The target is a bacterial N-acetyltransferase, or possibly one domain of it, from a class of enzymes that transfer acetyl groups to amines. The binder is a 126-residue nanobody. All structures and binding outcomes here come from computation, and none has been measured in a laboratory.

Target sequence: MAENYELIDNKERHQYEFHVEKYTPRIEYIKSINGEIFLTHTEVPAGLGGRGIGSQLVEKTLQDIERQQLRLVPLCPFIAGYIHKHPEWRRIVLRGVHV

Starting nanobody: EVQLLESGGGLVQAGDSLRLSCAASGRTSNIVLDGWFRQAPGKEREFVAAILLSKGKQYYADSVKGRFTISRDNAKNTVYLQMNSLKPEDTAIYYCAAIQRQSESGSSGGEYNSYWGQGTQVTVSS

Predicted starting complex, target first:
């Protein structure tokens, strides 16, 4: 049974997050009113390593960005790396931005 | 409102260095991110480098890592792109961008606007 966490868009702190036990893995963002979203930092606490939580967080974050029809700029290396391995997500990357 | 003006482009030979500048003017308080993008003829605009002002964290596209360096002079509201070991594939119009937090809007933080410059041409001959 794979663990499944609810994605929380914390608009006050400008981050996507999960609540996992005592931990809050997160992806920080800057969202412009022009419909661009810059993903600037990914933090997965060391106590959660090896459980697939980081990849689930990225995937659900990208799904939410797609649902909102935002244009993604993935500055964070973790997210850029995820998109490299899952190139179908390039369709939501800001047109003309290569990862 | 923020106005961005790029300068420092030109024609150089492969292996040369060039330094681009992007001066911000107008209501420049609360800029939180500066970035450089480029667009080669017939291609899409490509991310090059960015700097997050809070801690000076730098981001680079894989194609420029180790060759390009982004930096900022906060007193002058100017961001720089030092481009070393230039290659013909670096030929492009280079655009700077800035992301500004507009104003405080209560406890939820502010909204952000993006601004883009007009671009400066860099041409690298073989």
């Amino acid at each position: 049974m794979a663990e499944n966490y609810e994605l929380i868009d914390n608009k006050e702190r400008h981050q996507y997050e999960f609540h996992v036990e005592k931990y809050t893995p997160r992806i920080e963002y800057i969202k412009s009113i022009n419909g661009e979203i810059f993903l600037t930092h990914t933090e997965v606490p060391a106590g959660l390593g090896g459980r697939g939580i980081g990849s689930q967080l990225v995937e659900k974050t990208l799904q939410d960005i797609e649902r909102q029809q935002l244009r993604l700029v993935p500055l964070c290396p973790f997210i850029a790396g995820y998109i490299h391995k899952h190139p179908e997500w390039r369709r939501i990357v800001l047109r003309g931005v290569h990862v | 409102e923020v106005q961005l003006l790029e300068s420092g482009g030109g024609l150089v030979q492969a292996g040369d260095s060039l330094r681009l500048s992007c001066a911000a003017s107008g209501r420049t308080s609360n800029i939180v991110l500066d970035g450089w993008f480029r667009q080669a003829p017939g291609k899409e605009r490509e991310f090059v480098a960015a700097i997050l002002l809070s801690k000076g964290k730098q981001y680079y596209a894989d194609s420029v890592k180790g060759r390009f360096t982004i930096s900022r002079d906060n007193a002058k509201n100017t961001v720089y792109l030092q481009m070393n070991s230039l290659k013909p594939e670096d030929t492009a119009i280079y655009y700077c961008a800035a992301i500004q937090r507009q104003s405080e809007s209560g406890s939820s933080g502010g909204e952000y606007n993006s601004y883009w410059g007009q671009g400066t041409q860099v041409t690298v001959s073989s």

The site combines strand residues of the target, including H14, I30, K31, E36, F38 and T40, with loop residues such as I33, N34, L75 and G96. The starting nanobody meets it with all three binding loops (CDR1, CDR2 and CDR3) and part of its framework.

Numbering runs sequentially along each chain, without an antibody numbering scheme. Substitutions are always in the binder, and target residues are marked as such. Each mutant is built on the baseline, the best design so far, and compared with it.

Does the mutant with L52F in CDR2 and S114N in CDR3 gain or lose predicted affinity?

Result: It loses a great deal. In the baseline, L52 only grazes target I30, while S114 hydrogen-bonds to target N34 and E36. The mutant cannot be placed reliably on the target. Either larger side chain might fit poorly, but their effects cannot be separated.

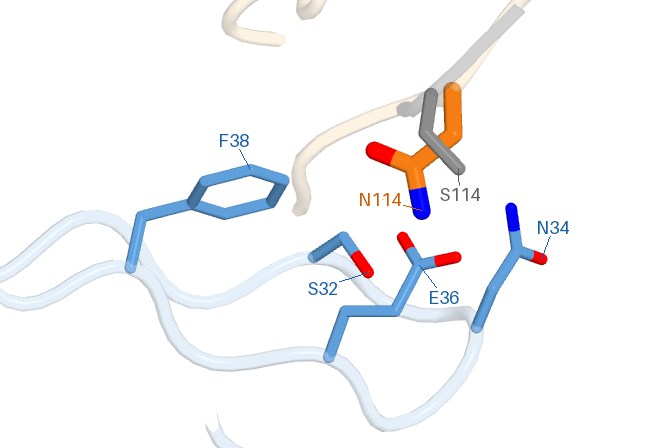
S114N near target S32, N34, E36 and F38, with the mutant laid onto the earlier pose, the old side chain in gray, the new one in orange and target residues in blue. Throughout, dashed lines are the polar contacts of just the one model drawn; a bond that most other predictions lack is treated as absent in the text.

Does A50V, in CDR2, improve predicted binding?

Result: No, it declines sharply. A50 rests against target L75, and with valine no dependable binding arrangement emerges. Valine branches right beside the backbone, where there may be little room.

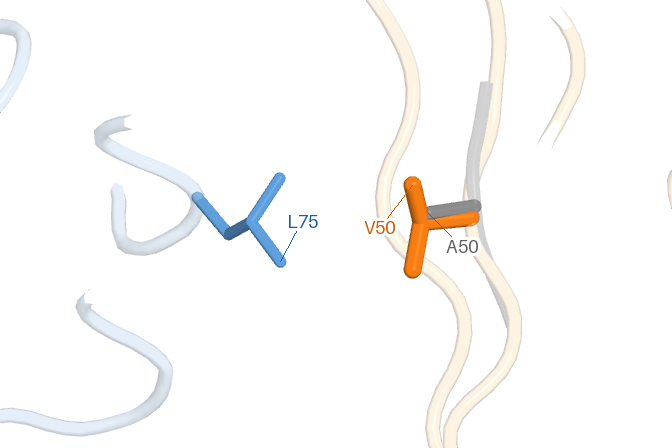
A50V beside target L75.

Is G110P, in CDR3, a predicted upgrade over the baseline?

Result: Yes, it's an upgrade, and G110P enters the baseline. Glycine and proline both just brush target H14, so the contacts do not explain the gain. Proline restricts the backbone and may hold the loop closer to its bound shape.

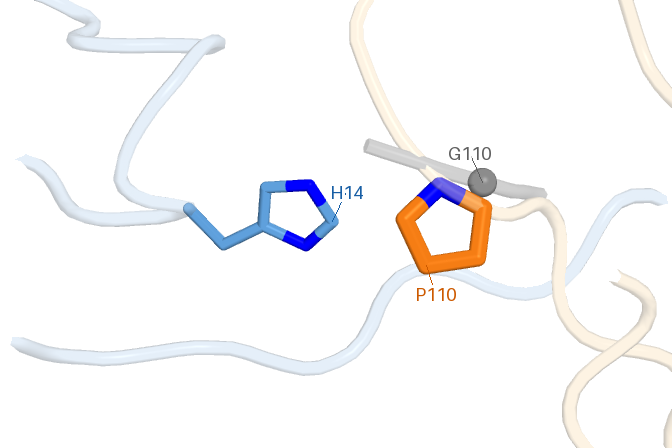
G110P beside target H14.

Predicted gain, loss or no change from L33Y in CDR1 with Y59Q in CDR2?

Result: Loss. L33 packs against target F38, whereas Y33 meets target I30, T40 and L75. Q59 keeps tyrosine's hydrogen bond to the target T40 backbone and adds one to that of L75, but its packing moves from target T40 and L75 to C76 and P77. The binder shifts, and A50 leaves target L75. The new contacts apparently do not repay those lost.

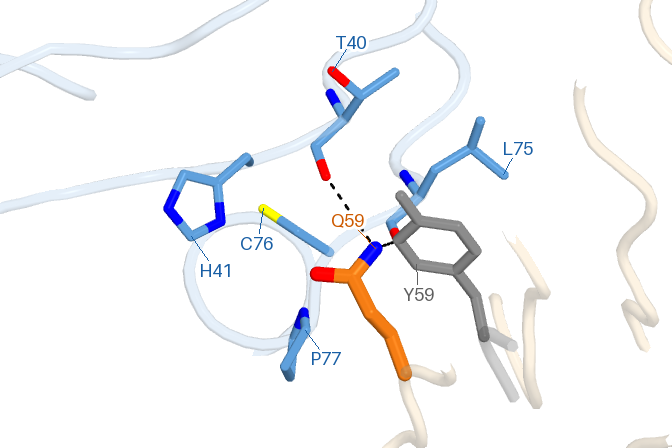
Y59Q among target T40, H41, L75, C76 and P77.

Does N113P, in CDR3, raise or lower predicted affinity?

Result: It lowers it. Both side chains lie against target I33, but the binder moves, and neighboring Y112 loses its packing on target I30 and its backbone hydrogen bond with target I33. Other contacts form, including a backbone bond from Q102 to target K31. Proline here probably bends the loop away from its original pairing.

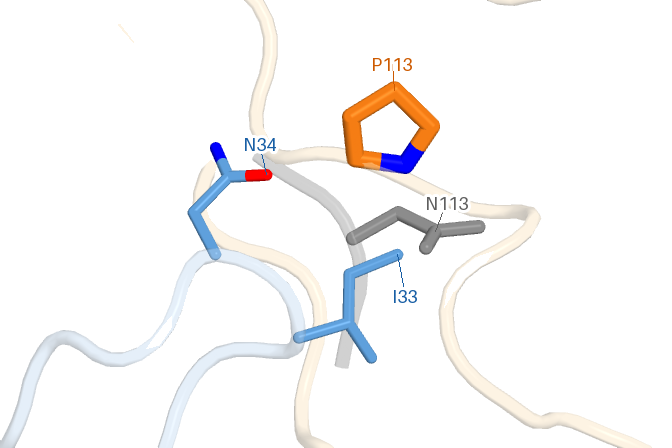
N113P near target I33 and N34, with the old binder laid onto the new pose.

Does the mutant carrying A50M in CDR2 and E104D in CDR3 have improved predicted binding?

Result: Yes, binding improves, and both substitutions are carried forward. Alanine reaches only target L75, while methionine spans target F38 and L75, and binder L33 now meets target L75 too. Position 104 has no lasting target contact as either acid. Methionine is long, flexible and unbranched, so it may reach across this hydrophobic patch without the crowding suspected for valine.

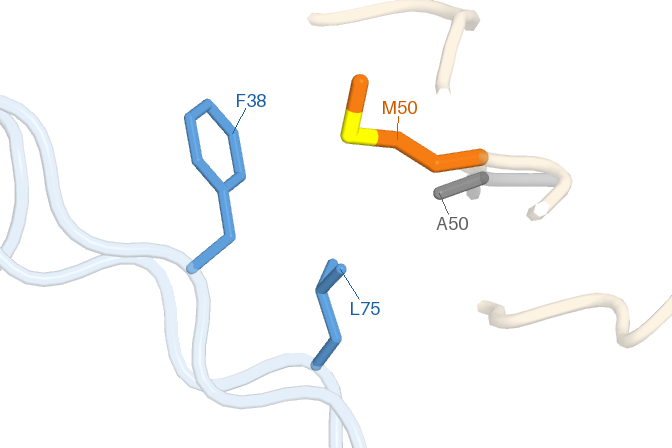
A50M beside target F38 and L75.

Is V32A in CDR1, together with S114R in CDR3, a predicted upgrade?

Result: No, it's a downgrade. Position 32 hardly reaches target I30 either way. R114 keeps the backbone hydrogen bond to target N34, but trades serine's other bonds to target N34 and E36 for packing and a salt bridge with E36. Framework residues F37 and W116 lose their packing on target V73 and L94, respectively. Arginine's charge suits the site, but its bulk may not, and V32A could also contribute.

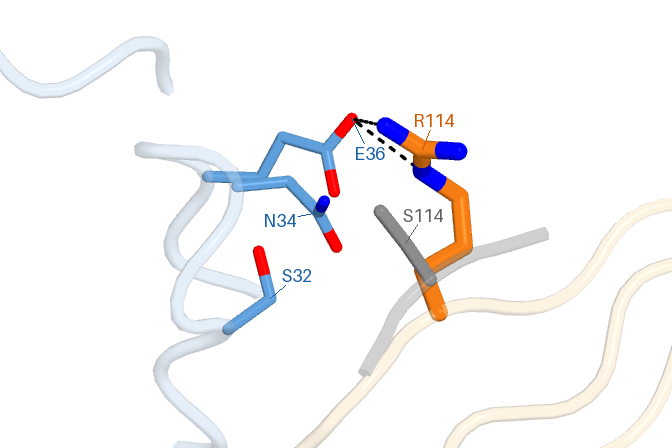
S114R near target S32, N34 and E36.

Predicted gain, loss or no change from M50A, in CDR2?

Result: Loss. Alanine still touches target L75 but no longer reaches target F38. Because D104 stays in place, this mutant isolates methionine's contribution, which likely comes from covering both hydrophobic residues.

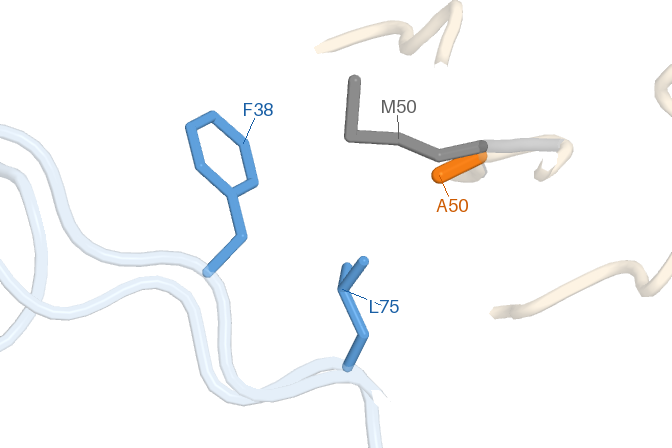
M50A beside target F38 and L75.

Is L33W, in CDR1, expected to gain or lose affinity?

Result: It loses heavily. L33 now nestles among target I30, F38 and L75, and the tryptophan mutant finds no convincing placement. Tryptophan is hydrophobic too, but its rigid double ring is probably too big for the space.

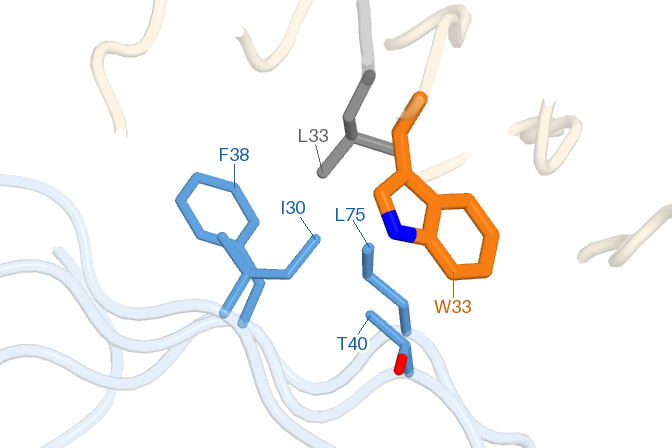
L33W among target I30, F38, T40 and L75.

Does predicted binding improve with Y59Q in CDR2 and I99T in CDR3?

Result: No, it falls steeply. Y59 hydrogen-bonds to the target T40 backbone and packs on target T40 and L75, whereas Q59 merely skims L75. I99 lies against target F38, but in the shifted complex T99 meets target I30. Both substitutions replace nonpolar surface with smaller, more polar groups, which plausibly loosens the grip on this patch.

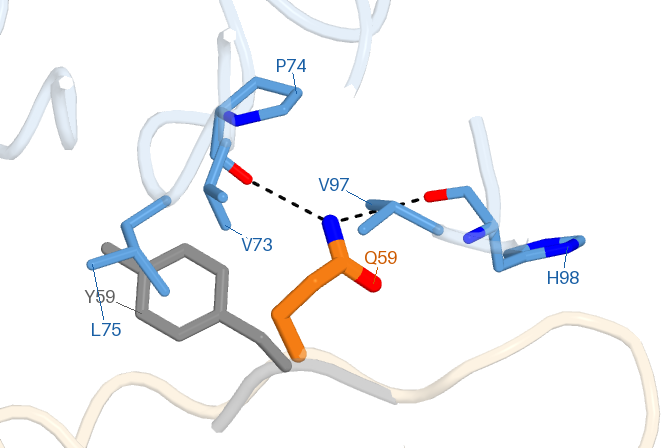
Y59Q with target V73, P74, L75, V97 and H98, the old binder laid onto the new pose.

Do L52V in CDR2 and Y112S in CDR3 make a predicted upgrade?

Result: No, they make a large downgrade. L52 has only a glancing contact with target I30, but Y112 packs on target H14, I30 and K31 and pairs its backbone with target I33. The mutant's position on the target is left uncertain. Losing the aromatic ring is the likelier cause, though it is not tested alone.

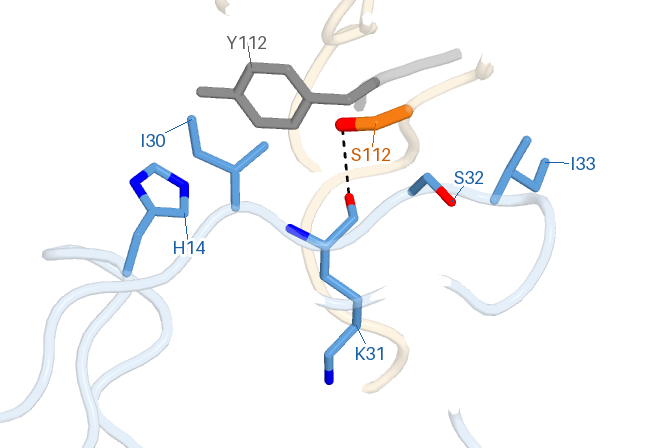
Y112S among target H14, I30, K31, S32 and I33.

Predicted gain, loss or no change from L33G, in CDR1?

Result: A large loss. Glycine has no side chain to replace leucine against target I30, F38 and L75, and no trustworthy complex is obtained. Taken with the tryptophan and tyrosine mutants, this suggests that the spot needs filling by a medium-sized hydrophobic group.

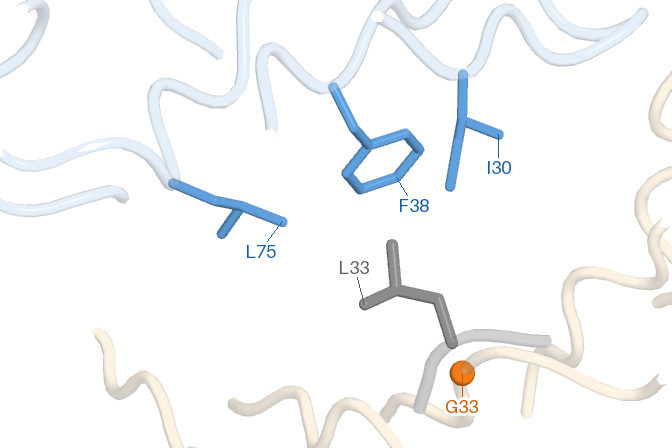
L33G near target I30, F38 and L75.

Does the CDR3 pair Y112R and N113D gain or lose predicted affinity?

Result: It loses affinity. Y112 gives up its packing on target H14, I30 and K31 and its backbone bond with target I33, and position 113 leaves I33 as well. Both new residues only graze target N34. The binder shifts and Q100 takes over backbone pairing with target I33, apparently an incomplete replacement. Charged side chains may be poorly suited to this stretch.

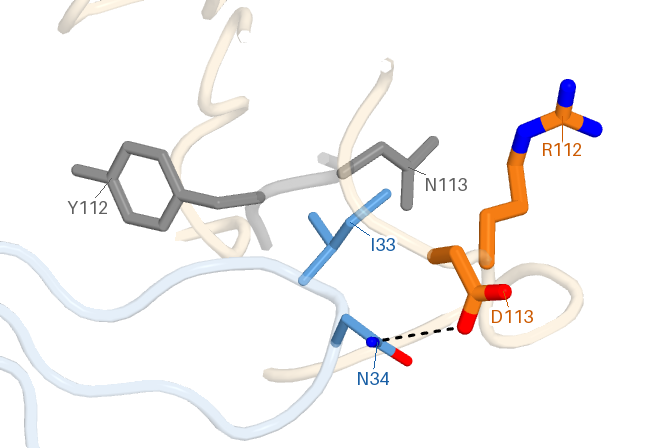
Y112R and N113D near target I33 and N34, with the old binder laid onto the new pose.

With Y59K in CDR2 and E111G in CDR3, is predicted binding improved?

Result: No, it is much weaker. K59 hydrogen-bonds to target H41 in place of tyrosine's contacts with target T40 and L75, and G111 keeps little of glutamate's packing on target I33. Binder L33 and M50 both lose target F38. A lysine may be a poor cover for the hydrophobic patch, and glycine may slacken CDR3, but neither is isolated.

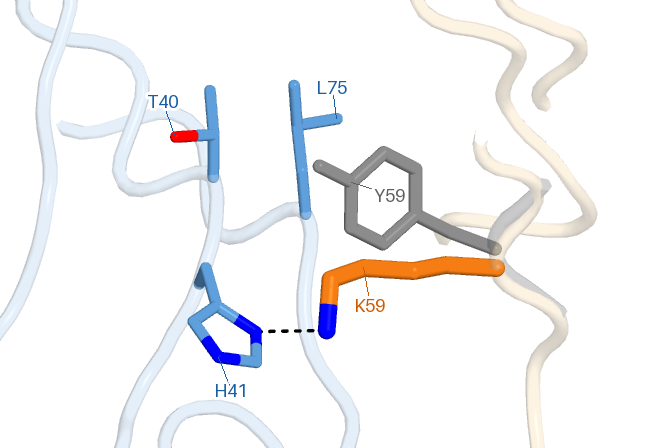
Y59K near target T40, H41 and L75.

Is the CDR3 pair Q102I and G109P a predicted upgrade?

Result: Yes, it's an upgrade, and both substitutions join the baseline. Neither original residue holds a consistent target contact. Now I102 packs on target I33 and P109 on target K11, and N113 gains a hydrogen bond to target N34, while E111 leaves target I33. Better hydrophobic cover and a stiffer loop could both help, so the credit belongs to the pair.

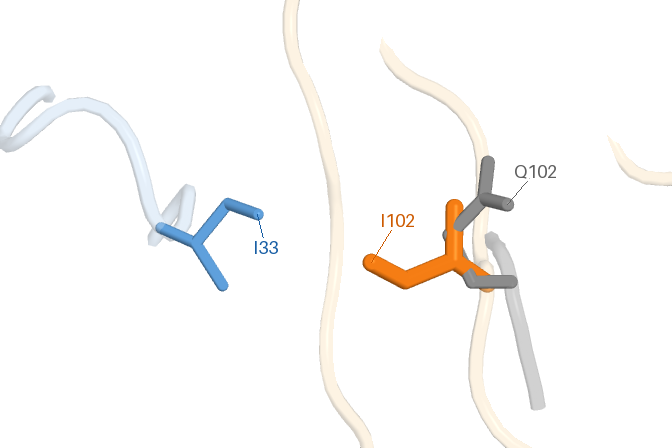
Q102I beside target I33.

Predicted gain, loss or no change from M50A in CDR2 with S114T in CDR3?

Result: A large loss. Position 50 again loses target F38, and binder L33 loses target F38 and L75. T114 retains the backbone bond to target N34 but swaps serine's other bonds to target N34 and E36 for one to S32. W116 also loses its hydrogen bond to target E36. M50A alone costs less on an earlier baseline, which hints that threonine adds to the damage.

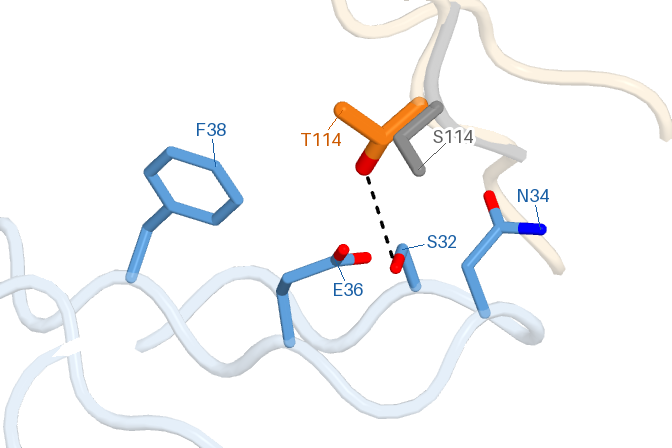
S114T near target S32, N34, E36 and F38.

The best design overall carries A50M, Q102I, E104D, G109P and G110P. Its predicted binding is far better than that of the starting nanobody, and its interface is modelled with confidence.

Final nanobody: EVQLLESGGGLVQAGDSLRLSCAASGRTSNIVLDGWFRQAPGKEREFVAMILLSKGKQYYADSVKGRFTISRDNAKNTVYLQMNSLKPEDTAIYYCAAIQRISDSGSSPPEYNSYWGQGTQVTVSS

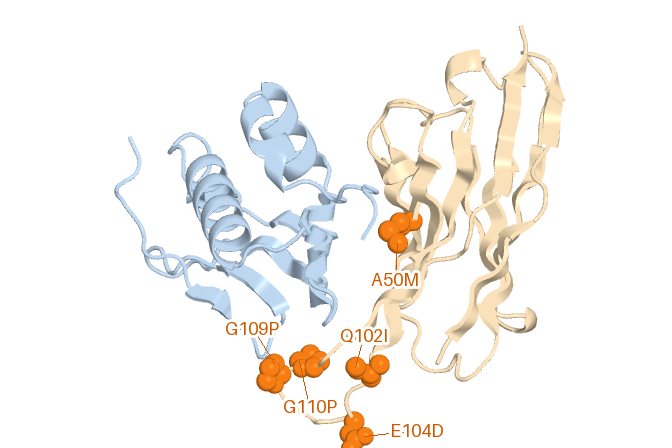
The whole final complex, with the target in pale blue, the binder in pale orange and side chains that differ from the start as orange spheres.

The predictions favor well-fitted hydrophobic cover for target I30, F38 and L75. The clearest evidence is for a medium-sized leucine at binder position 33 and a long, unbranched methionine at 50. I99 and framework F47 complete the cover, and aromatic Y59 adds a hydrogen bond to the target T40 backbone.

Along CDR3, they favor an aromatic Y112 against target I30 and K31, with its backbone paired to target I33, followed by N113 and a small, polar S114 for hydrogen bonds to target N34 and E36. Proline is favored at 110, as is the combination of hydrophobic I102 against target I33 and P109 against target K11. The preferences at 59, 99, 112 and 114 are less certain, since those positions change only in pairs.

The predictions argue against tryptophan or glycine at binder position 33, valine or alanine at 50, and proline at 113. They also give little reason to trade a snug contact for a new salt bridge or hydrogen bond when the surrounding packing suffers.